# Nanobody substitutions at a helical face of acylphosphatase

The binder covered a helical face of an acylphosphatase from Spirochaetota, together with the adjoining strand and loop. This surface mixed nonpolar side chains with charged and amide groups.

Target sequence: MISRLYNFRGYVQNVGFRSFVRNIVTQYGITGWVQNMSDGSVSALFEGEKSNIDNAIAKIVNGNGIVEVTDFVVVEEKYLQQRCFKSFFIKF

Starting nanobody (VHH): QVQLVESGGGLVQAGGSLRLSCAASGSTSSINAMGWYRQAPGKQRDFLAVINYRGLTHYADSVKGRFTISRDNAKNTAYLQMNSLKVEDTAVYYCAAIPGASPDDDYWGQGTQVTVSS

Numbering was sequential along each chain and followed no antibody scheme. All structures, and all gains, losses and ties, were computed rather than measured. Each trial was made on the running best and compared with it.

## CDR2 and the neighboring loops

Trial 1, L56->E, replaced a CDR2 leucine that lay against target V61, V69, T70 and F72. Predicted binding moved sharply downward. No reliable pose emerged, probably because a carboxylate is costly to bury in this largely nonpolar patch.

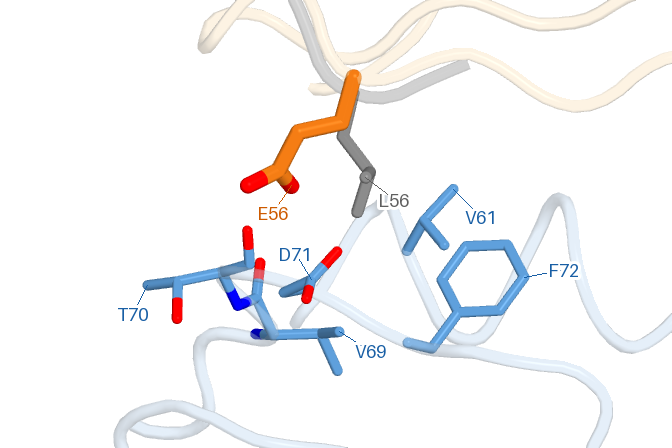
L56->E laid onto the earlier pose near target V61, V69, T70, D71 and F72, with the old side chain gray, the new one orange and target residues blue. Here and below, any dashes link polar atoms that lie close in one sampled model; the text goes by what most predictions agree on, which may be fewer bonds.

Trial 2, L56->P + A101->L, changed the same leucine and a CDR3 alanine resting on target I24. The mutant's modelled binding was diminished. L101 reached target F20 as well as I24, but P56 touched only D71 and F72. Uncovering V61 and V69 may have outweighed the gain, although the substitutions were not separated.

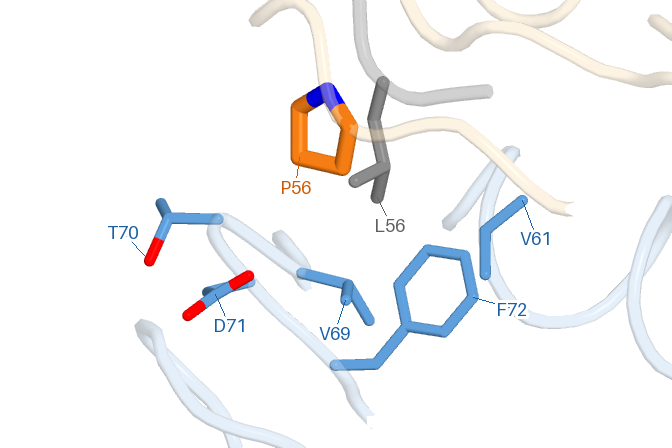
L56->P with target V61, V69, T70, D71 and F72.

Trial 3, N32->D + A101->G, altered that alanine and a CDR1 asparagine that contacted target N62 and hydrogen-bonded to its backbone. For predicted binding, the pair was strongly detrimental. The pose became uncertain. Aspartate lacks asparagine's hydrogen-bond donor and glycine lacks alanine's methyl group, so either could have contributed.

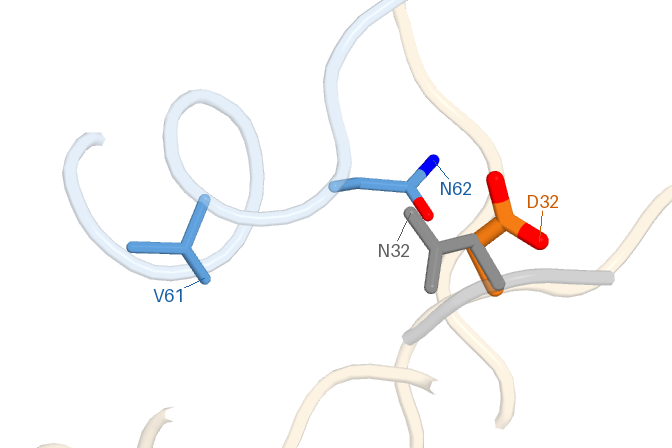
N32->D with target V61 and N62.

Trial 4, N32->W + A101->Y, placed aromatic rings at those positions, which had met target N62 and I24. The computed direction for binding was steeply downward. No dependable complex was obtained; the rings may have crowded the interface or displaced the amide's hydrogen bond.

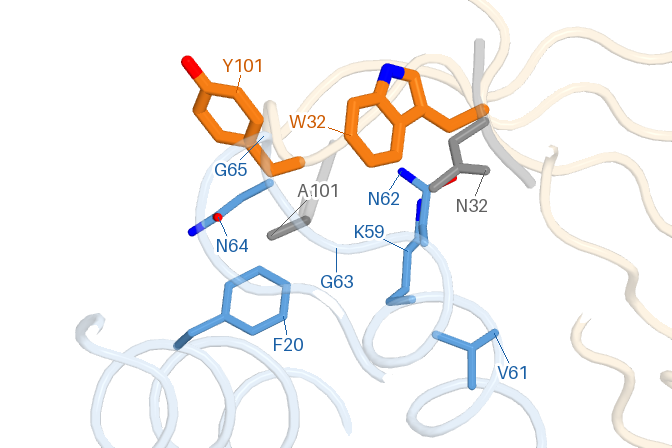
N32->W + A101->Y with target F20, K59, V61, N62, G63, N64 and G65.

## CDR3 over the target helix

Trial 5, I98->K + D106->Y, replaced an isoleucine lying across target A58, K59 and N62 and an aspartate that formed a salt bridge with K59. Predicted binding was greatly diminished. K98 retained only N62, and Y106 merely grazed A58 and K59. Adding a positive charge beside the target lysine while removing a negative one was a plausible cause.

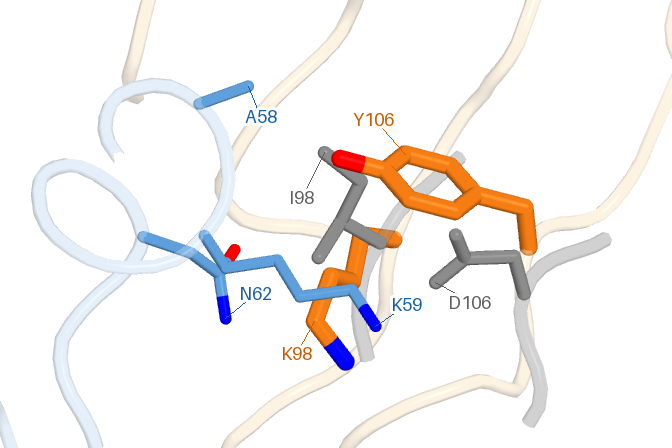
I98->K + D106->Y with target A58, K59 and N62.

Trial 6, I98->A + P103->S, shortened that isoleucine and replaced a CDR3 proline that brushed target Q27, Y28 and K59. The pair was highly detrimental to modelled binding. No trustworthy pose resulted. Alanine presumably covered less of the helix, and serine may have loosened the loop.

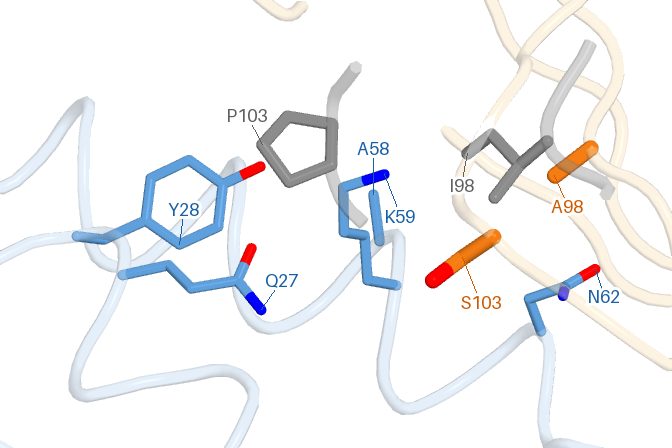
I98->A + P103->S with target Q27, Y28, A58, K59 and N62.

## Polar contacts of CDR2

Trial 7, H58->I, replaced a histidine that hydrogen-bonded to target D54 and lay against D54, I57 and F72. Predicted binding fell sharply. The binder could not be placed with confidence, suggesting that nonpolar bulk was no substitute for a flat ring able to hydrogen-bond.

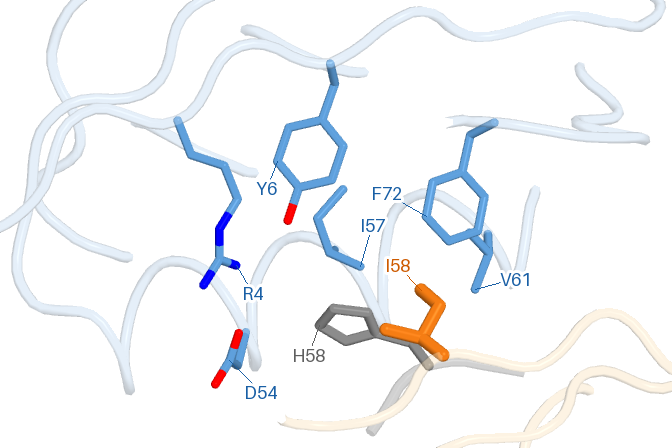
H58->I with target R4, Y6, D54, I57, V61 and F72.

Trial 8, N52->L, removed an amide that hydrogen-bonded to the backbone of target V61. The mutant showed greatly diminished binding in the prediction. Its pose was unresolved. Leucine is similar in size to asparagine, so the missing hydrogen bond was the likelier explanation.

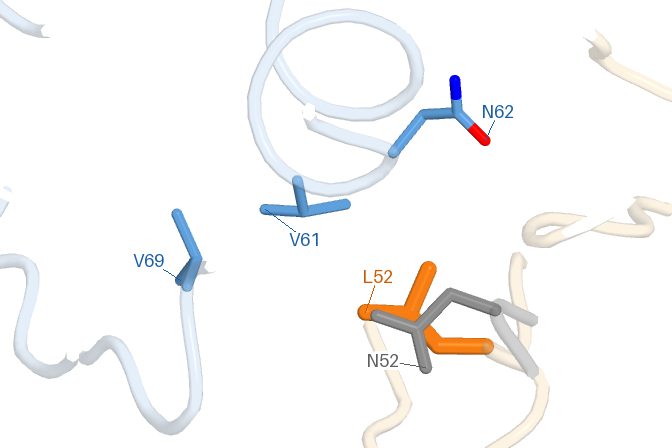
N52->L with target V61, N62 and V69.

## CDR3 and the tip of CDR2

Trial 9, I98->V + D106->I, trimmed the side chain over target A58, K59 and N62 and replaced the salt-bridge partner of K59. For computed binding, this was strongly detrimental. No reliable pose was found. Reduced coverage of the helix would also fit trial 6, but the second substitution confounded both trials.

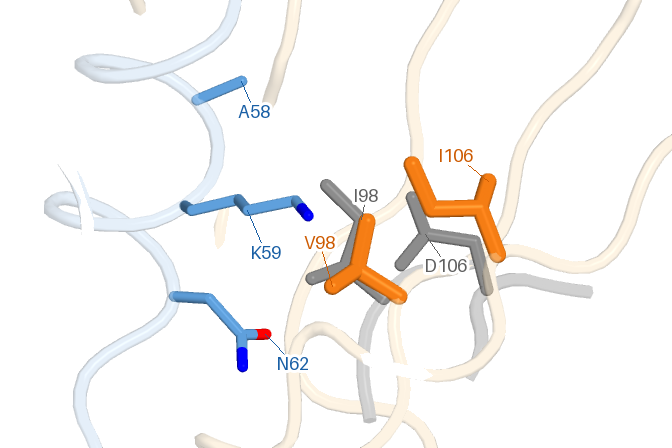
I98->V + D106->I with target A58, K59 and N62.

Trial 10, Y53->R, changed a CDR2 tyrosine with no persistent target contact. Predicted binding moved upward, and the variant became the running best. R53 made no lasting contact either, although neighboring binder R54 now touched target T70. The contacts did not clearly explain the gain.

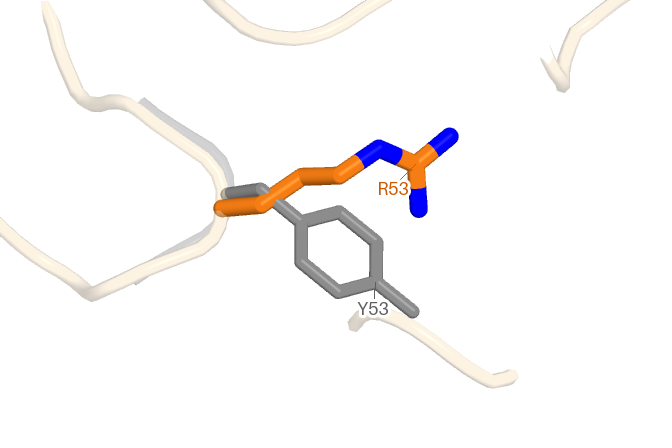
Y53->R, with no target residue near enough to be drawn.

Trial 11, I98->Y + S102->G, was made with R53 in place. The isoleucine had covered target A58, K59 and N62, and the serine's backbone had hydrogen-bonded to K59. Modelled binding was enhanced, and both substitutions were carried forward. Y98 kept those contacts and added a backbone hydrogen bond to N62, while G102 kept the bond to K59. A broad ring and a more flexible loop may have seated CDR3 better, though neither was tested alone.

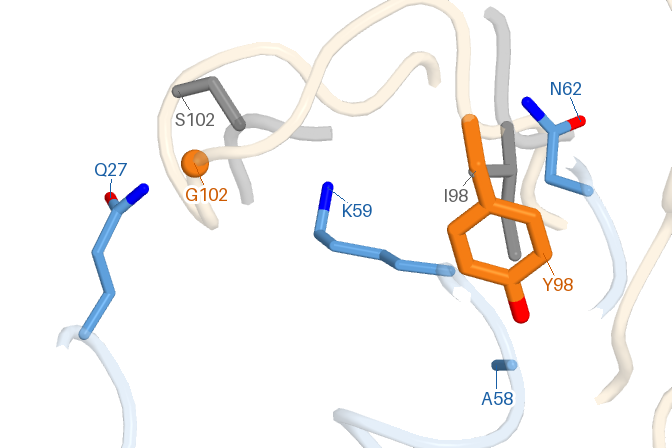
I98->Y + S102->G with target Q27, A58, K59 and N62.

Trial 12, G102->E + P103->T, replaced the glycine bonded to target K59 and the proline, which now rested on target Y28. The pair was roughly neutral for predicted binding and was not retained. E102 only skimmed target F20, N23 and Q27, and T103 had no stable contact. Hydrogen bonds from binder Y37 to target N55 and binder G100 to K59 disappeared, while the backbone of binder P99 gained one to N62. The tie suggested that this loop tolerated rearrangement.

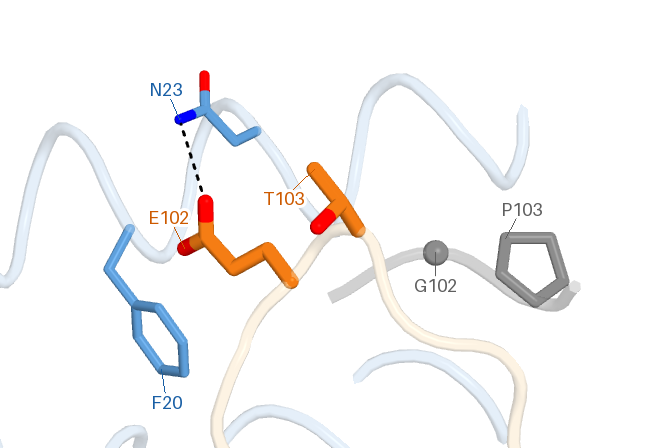
G102->E + P103->T with target F20 and N23, the old binder laid onto the new pose.

Trial 13, P103->I + D106->Q, replaced the proline on target Y28 and the aspartate paired with target K59. Computed binding rose, giving a new running best. I103 lay against target Q27 and Y28 and bonded to Q27 through its backbone, which, unlike proline's, can donate a hydrogen bond. Binder A101 also gained a backbone bond to Q27 and contact with I24, while G100 lost its bond to K59. Q106 only brushed Y28 and K59, so the salt bridge was dispensable here. The added grip around Q27 plausibly compensated.

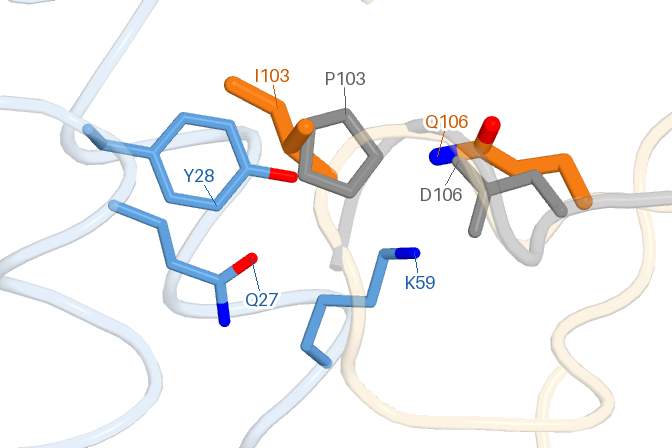
P103->I + D106->Q with target Q27, Y28 and K59.

## CDR1 and CDR3 around target N62

Trial 14, N32->S + I103->Y, changed the asparagine bonded to the backbone of target N62 and the isoleucine on target Q27 and Y28. The mutant's predicted binding was greatly diminished. S32 still hydrogen-bonded to N62, but Y103 shifted to target F20, N23 and I24. Binder Y98 lost its bond to N62, and binder H58 its packing against D54. The ring may have pulled CDR3 out of position, although the serine could have contributed.

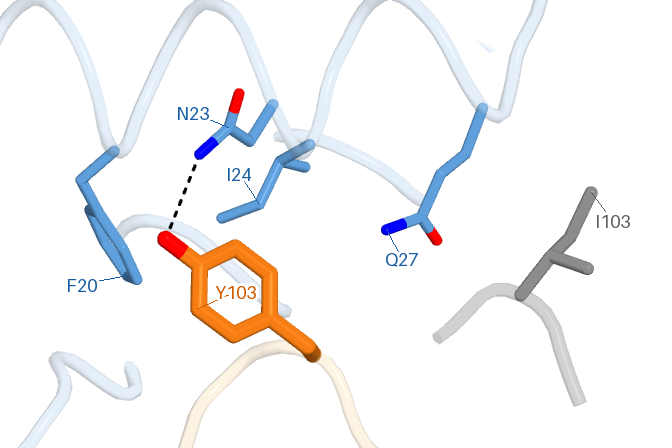
I103->Y with target F20, N23, I24 and Q27, the old binder laid onto the new pose.

Trial 15, N32->T + Y98->L, altered the same asparagine and the tyrosine spanning target A58, K59 and N62. For modelled binding, the pair was severely detrimental. T32 bonded to N62 but no longer to its backbone. L98 kept its backbone bond to N62 yet packed only against A58. Binder V50, H58 and D61 also lost packing, suggesting a generally looser fit.

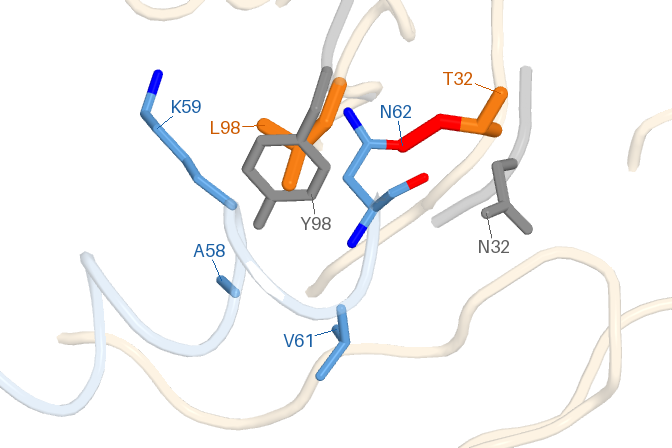
N32->T + Y98->L with target A58, K59, V61 and N62.

Trial 16, A33->M + D105->Y, replaced a CDR1 alanine set against target N62 and a CDR3 aspartate; their backbones had hydrogen-bonded to target N62 and K59, respectively. Predicted binding dropped steeply. No credible pose remained. Both bonds required a close approach, which bulkier side chains may have obstructed.

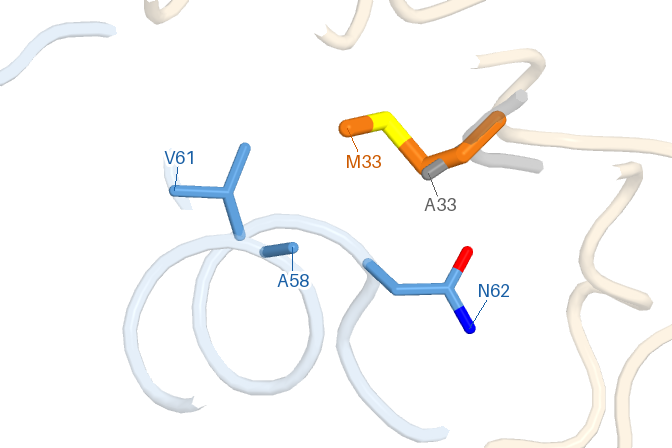
A33->M with target A58, V61 and N62.

## The interface as a whole

The best design came from trial 13 and carried Y53->R + I98->Y + S102->G + P103->I + D106->Q. Its interface was confidently modelled, and its predicted binding far exceeded that of the starting nanobody.

Final sequence: QVQLVESGGGLVQAGGSLRLSCAASGSTSSINAMGWYRQAPGKQRDFLAVINRRGLTHYADSVKGRFTISRDNAKNTAYLQMNSLKVEDTAVYYCAAYPGAGIDDQYWGQGTQVTVSS

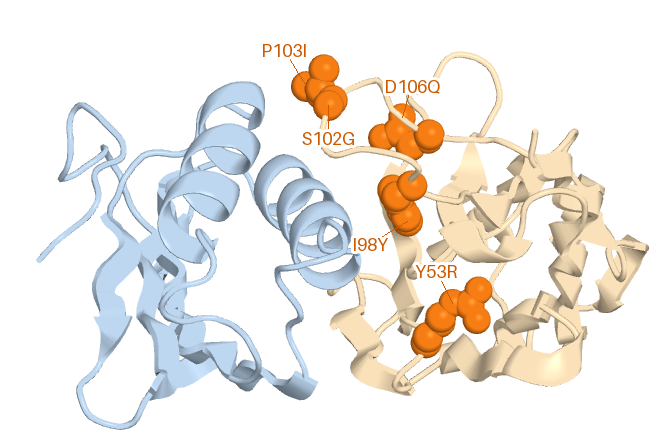
The final complex, with the target pale blue, the binder pale orange and side chains differing from the start as orange spheres.

The predictions favored a CDR2 with nonpolar leucine at 56 over target V61, V69 and F72, a histidine at 58 bonded to target D54, and an asparagine at 52 bonded to the V61 backbone. Arginine at 53 was preferred to tyrosine, for unclear reasons. Binder R54 and D61 formed salt bridges with target E68 and K50, but were never varied.

Around target N62, the predictions favored asparagine at binder 32, small alanine at 33 and broad tyrosine at 98. Further along CDR3, they favored backbone hydrogen bonds to target K59 and Q27, with alanine at 101, glycine at 102 and isoleucine at 103, and did not require an acid at 106. These preferences rested on paired substitutions and were less certain.

The clearest changes to avoid were an acid at binder 56 and aliphatic replacements at 52 or 58. Variants that replaced N32, enlarged A33, or put lysine or a smaller aliphatic residue at 98 were also predicted to bind much more weakly, though always alongside a second substitution.